Biochemist: How does a nanobody grip a helical surface where nonpolar side chains lie among amides and charges? The target is sulfide dehydrogenase from Pseudomonadota.

The target sequence is MKKIYLFSYLILFFSNSLIAQADSVMKLGLEVYNNKAQCGVCHILQTAGSEGQIGPNLDQLKPQVGQIISAVTNGIGVMPAFEGILTVEEIEAVAYYVSKSTNK

The starting nanobody is DVQLVESGGGLVQAGGSLRLSCAASGFTFDDPLSYWGRQAPGKGREWVSDINLDTGNTYYASSVKGRFTISRDNAKNTLYLQMNNLKPEDTALYYCVKIHETSSGVRFVWGQGTQVTVSS

Structural biologist: The structures and binding effects here all come from calculation, not experiment. Numbering is sequential along each chain, without an antibody scheme. Each candidate is built on and compared with the template, the best design so far.

Biochemist: What does Y35F/D54R/I99V/S104Y do in the nanobody?

Structural biologist: Computed binding goes up, and this becomes the template. Binder F35 sheds a hydroxyl but stays against target V65, G66 and I69, which may suit that nonpolar patch. The smaller V99 still meets target V65 and Y96. Binder Y104 trades a backbone hydrogen bond to target Q21 for packing against L18, while R54 has no lasting partner. No single replacement can take the credit.

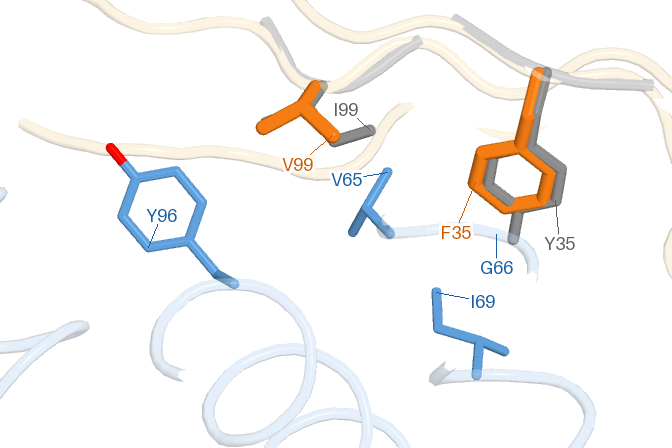
Y35F and I99V beside target V65, G66, I69 and Y96, with old side chains gray, new ones orange and target residues blue. Only one of the repeated predictions is pictured each time, with dashes for its possible hydrogen bonds; the text counts only contacts that most of the models share.

Biochemist: And P32Y/Y104A/G105R/F108Y?

Structural biologist: The calculation disfavors it. Binder Y108 keeps its packing and adds hydrogen bonds to the backbone of target E92 and Y96, while the other positions' contacts are unchanged. Burying a hydroxyl might cost more than those bonds repay.

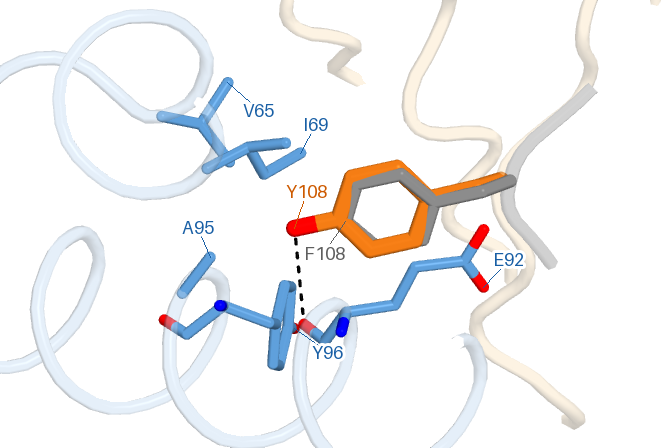
F108Y among target V65, I69, E92 and Y96.

Biochemist: What about D50Y/Y59F/S103H/Y104F?

Structural biologist: Computed binding drops sharply, with no reliable placement of the nanobody. In the template, binder D50 lies against target Q64 and hydrogen-bonds to the G66 backbone. A bulky ring may not fit there, though the other replacements could contribute.

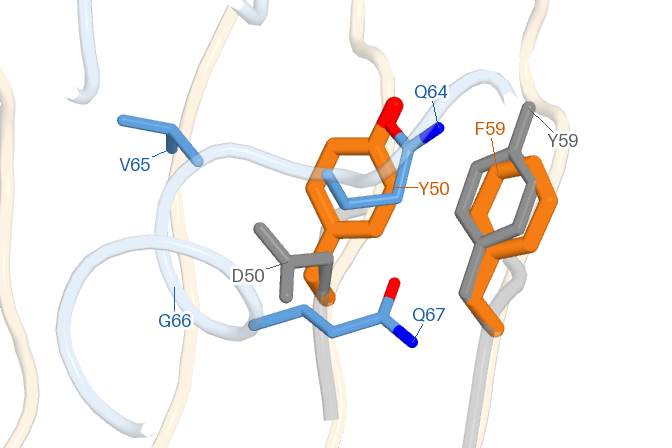
D50Y and Y59F overlaid on the template's pose, near target Q64, G66 and Q67.

Biochemist: How does Y104F/V106A fare?

Structural biologist: Computed binding goes down. Binder F104 still rests on target L18, but shortening V106 loses target V25 and leaves only Y96. That lost nonpolar packing is a plausible cause.

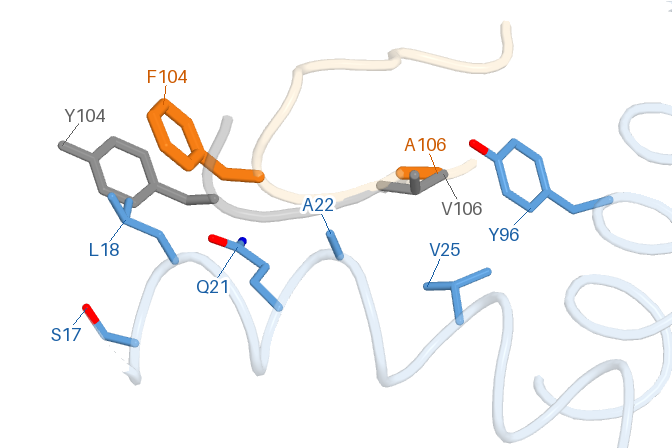
Y104F and V106A near target L18, V25 and Y96.

Biochemist: And F29S/F35Y/L53G/Y104S?

Structural biologist: This candidate is disfavored by the calculation. Binder S104 gives up target L18 and only grazes Q21, while Y35 returns a hydroxyl to the same nonpolar patch. Binder positions 29 and 53 have no stable target contact either way, so any effect there is probably indirect.

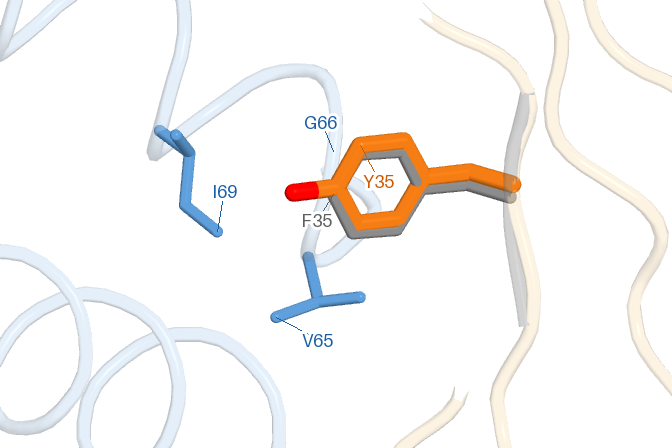
F35Y against target V65, G66 and I69.

Biochemist: What happens with Y104S/G105S?

Structural biologist: Computed binding is about level, and the template stays. Binder 104 leaves target L18, and 105 loses its faint contact with target Q21 and A22, so these contacts appear dispensable.

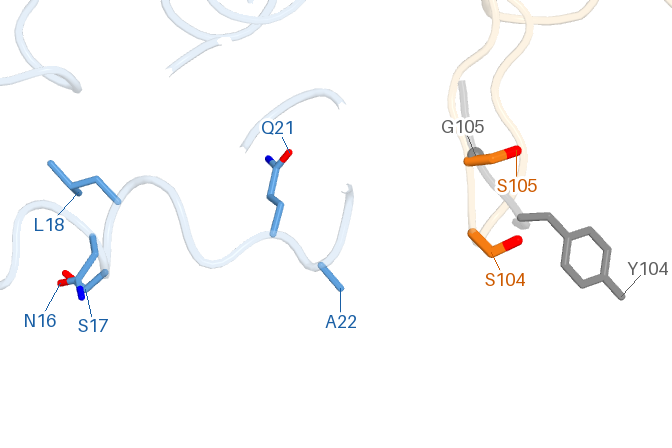
Y104S and G105S near target L18, Q21 and A22.

Biochemist: And with F35K/G105S?

Structural biologist: The calculation strongly disfavors it and finds no dependable binding geometry. Since G105S is tolerated in the previous candidate, suspicion falls on lysine, which would put a charge where binder F35 covers target V65, G66 and I69.

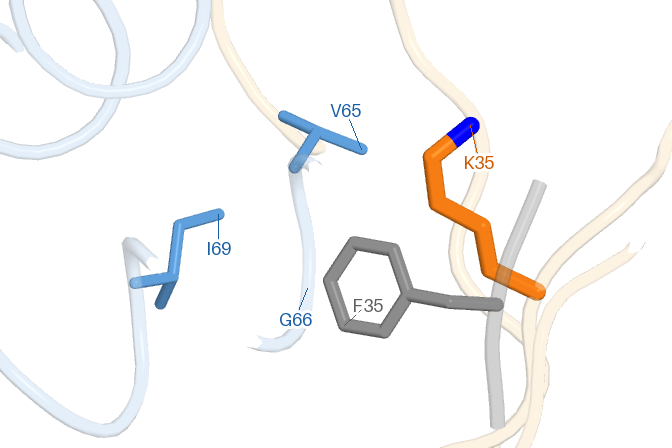
F35K overlaid on the template's pose, beside target V65, G66 and I69.

Biochemist: What about F35Y/S103E/Y104S/G105S?

Structural biologist: Computed binding falls. Binder E103 and S104 lose touch with target L18, while Y35 keeps its neighbors. Because Y104S/G105S alone is neutral, F35Y or S103E is the likelier cause.

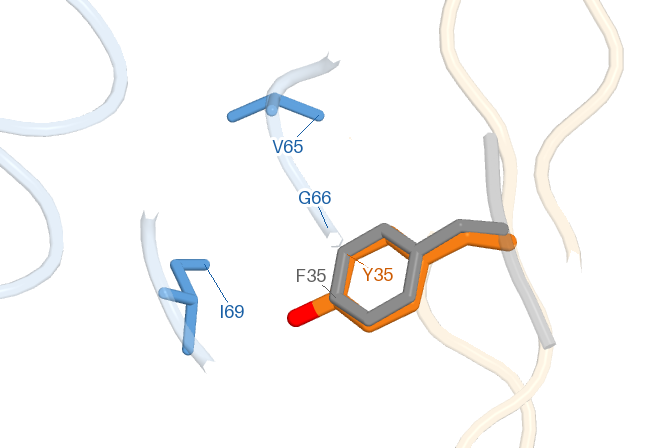
F35Y beside target V65, G66 and I69.

Biochemist: How about F35Y/G105F?

Structural biologist: Computed binding goes down steeply, and the nanobody shifts on the target. Binder Y35 covers the same patch, and F105 merely brushes target A22. Replacing glycine with a large ring may strain the loop, adding to any cost of the hydroxyl.

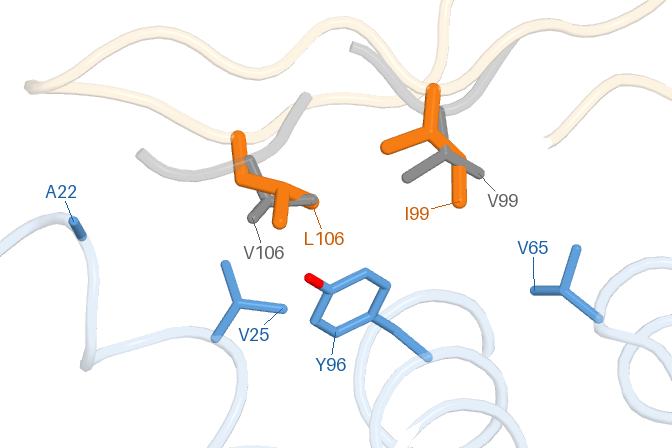
V106L and V99I near target A22, V25, V65 and Y96.

Biochemist: Before moving on, what does Y59F/V99I/G105E/V106L do on that same template?

Structural biologist: It is disfavored by the calculation. Binder F59, I99 and L106 keep their partners, and E105 has none. Elsewhere, binder E101 loses its hydrogen bond and packing with target Y96 and its salt bridge to K100. The larger side chains may displace the CDR3 loop.

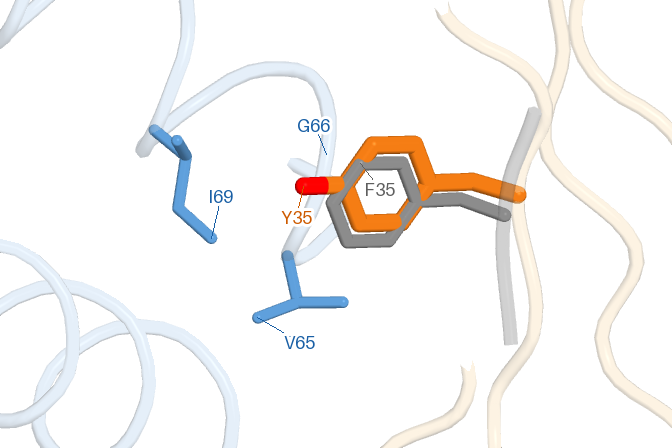
F35Y, from F35Y/G105F, with target V65, G66 and I69.

Biochemist: And L33W/F35Y/R54N/Y104S?

Structural biologist: Computed binding declines. Binder W33 keeps target V65, reaches Y96 and S99, and hydrogen-bonds to Q64. However, binder Y35 leaves target V65 and G66 and bonds to E92, which loses its bond to binder W110. That rearrangement may outweigh the added contacts.

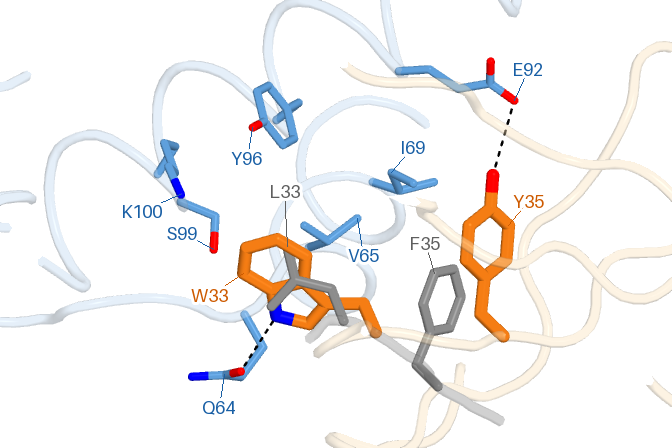
L33W and F35Y among target Q64, V65, I69, E92, Y96 and S99.

Biochemist: What comes of L33E/E101L/G105A/F108Y?

Structural biologist: The calculation disfavors it. Binder L101 cannot keep the salt bridge to target K100 or the hydrogen bond to Y96. Binder E33 bonds to the backbone of target V65, but binder F35 and V99 both lose their packing on that valine. Binder Y108 again bonds to the target backbone, apparently without making up for these losses.

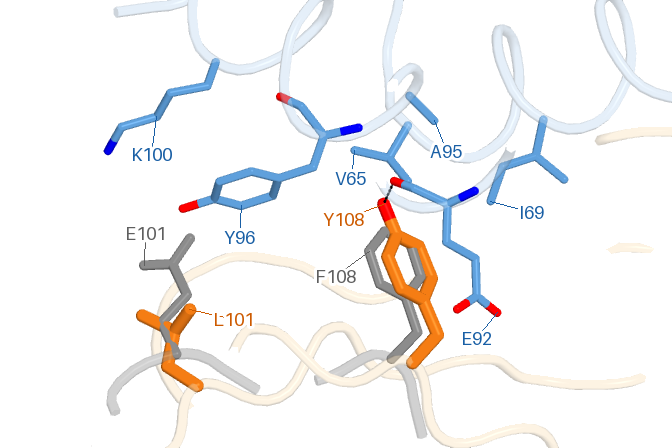
F108Y and E101L near target V65, I69, E92, Y96 and K100.

Biochemist: And P32E/L33F?

Structural biologist: Computed binding rises, giving a new template. Where P32 has no steady partner, binder E32 forms a salt bridge with target K100. Binder F33 extends from target V65 to Y96, S99 and K100, and binder R54 gains a hydrogen bond to the target N103 backbone. Charge pairing and broader packing may both help.

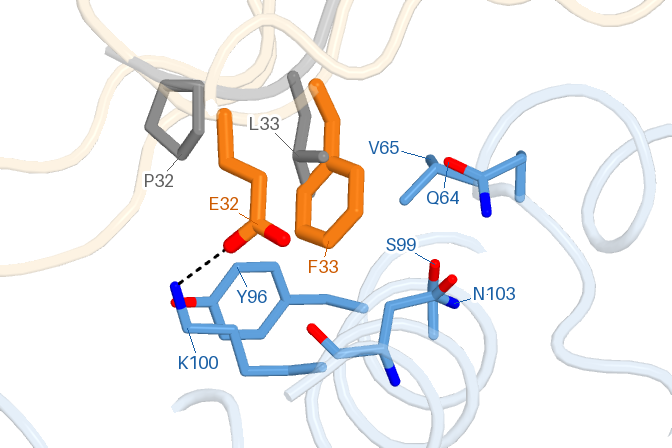
L33F and P32E beside target V65, Y96, S99, K100 and N103.

Biochemist: What about D50Y/Y59D/S103D/F108G?

Structural biologist: It is heavily disfavored by the calculation, which yields no trustworthy complex. D50Y removes the carboxylate that bonds to the backbone of target G66 and Q67. F108G removes the ring lying across target V65, I69, E92 and Y96. Either loss could be serious.

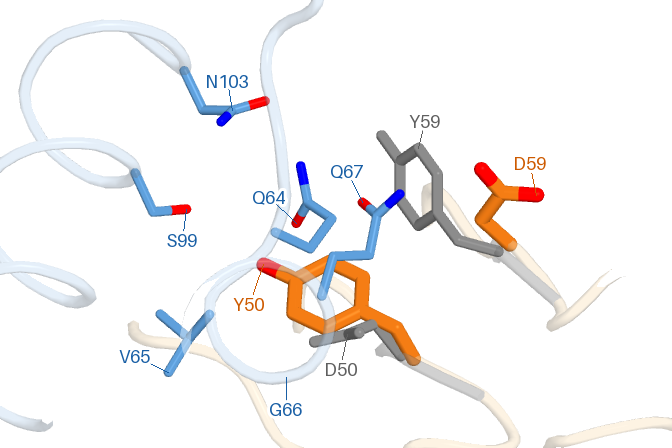
D50Y and Y59D overlaid on the template's pose, near target Q64, G66 and Q67.

Biochemist: How does N57D/Y59L/S103E/G105S fare?

Structural biologist: The calculation favors it, and it becomes the template. Binder D57 and N52 gain backbone hydrogen bonds with target Q64, and binder L59 covers target P63 as well as Q64. Binder F33 and D50 add packing against target N103 and G66, respectively. Binder 103 and 105 still only skim target Q21, so the gain more likely comes from 57 and 59.

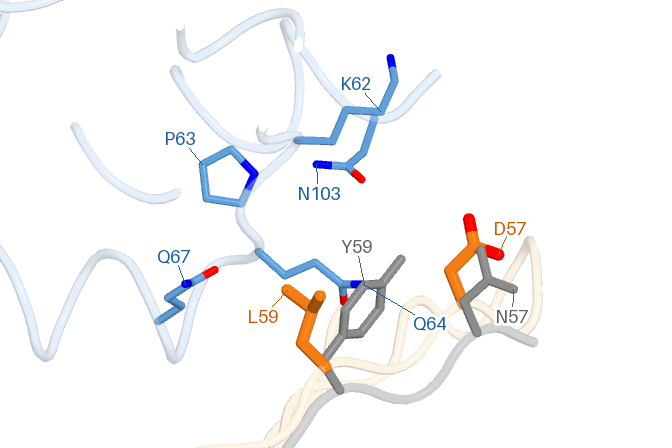
Y59L and N57D near target K62, P63 and Q64.

Biochemist: And E32D/D50Y/L59S/E103V?

Structural biologist: Computed binding falls a long way, and the nanobody's position becomes uncertain. Tyrosine again replaces the binder aspartate that holds the target backbone. The shorter D32 and S59 may also reach target K100 and P63 less well.

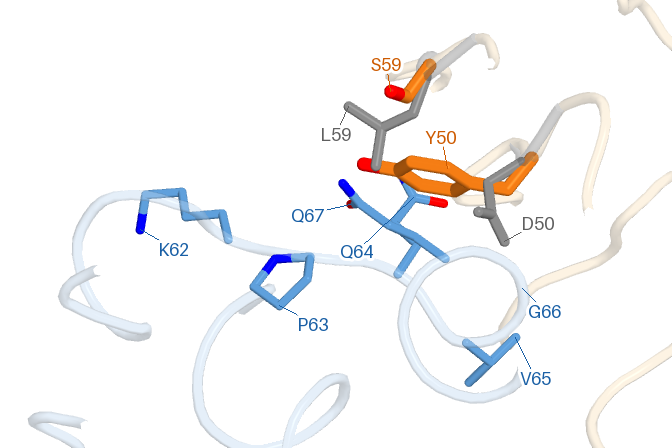
D50Y and L59S overlaid on the template's pose, near target P63, Q64, G66 and Q67.

Biochemist: Which design is best overall?

Structural biologist: The template carrying Y35F/D54R/I99V/S104Y, P32E/L33F and N57D/Y59L/S103E/G105S. Its computed binding is far above the start's, and its interface is predicted with confidence.

Its sequence is DVQLVESGGGLVQAGGSLRLSCAASGFTFDDEFSFWGRQAPGKGREWVSDINLRTGDTLYASSVKGRFTISRDNAKNTLYLQMNNLKPEDTALYYCVKVHETEYSVRFVWGQGTQVTVSS

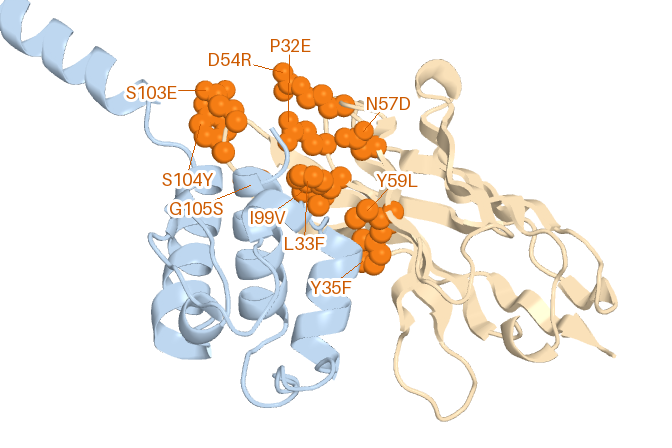
The whole final complex, with the target pale blue, the binder pale orange and side chains that differ from the start as orange spheres.

Biochemist: So what does this target want from a binder?

Structural biologist: The predictions favor a nonpolar center, with binder F33, F35, V99 and F108 around target V65, and binder V106 against target V25 and Y96. Around it they favor well-placed acids: binder E32 and E101 paired with target K100, D50 on the backbone of target G66 and Q67, and D57 with the aliphatic L59 at target Q64. The binder framework adds W47 packing and hydrogen bonds from R45 and W110 to target N74 and E92. Binder 103 to 105 appear more forgiving, though candidates with large side chains at 105 lose.

The predictions disfavor candidates with tyrosine or lysine at binder 35, tyrosine at 50, or replacements of E101, V106 or F108. These all come with other replacements, so they are patterns and not isolated effects. They also suggest that an extra hydrogen bond is a poor trade when it disturbs existing packing or charge pairs.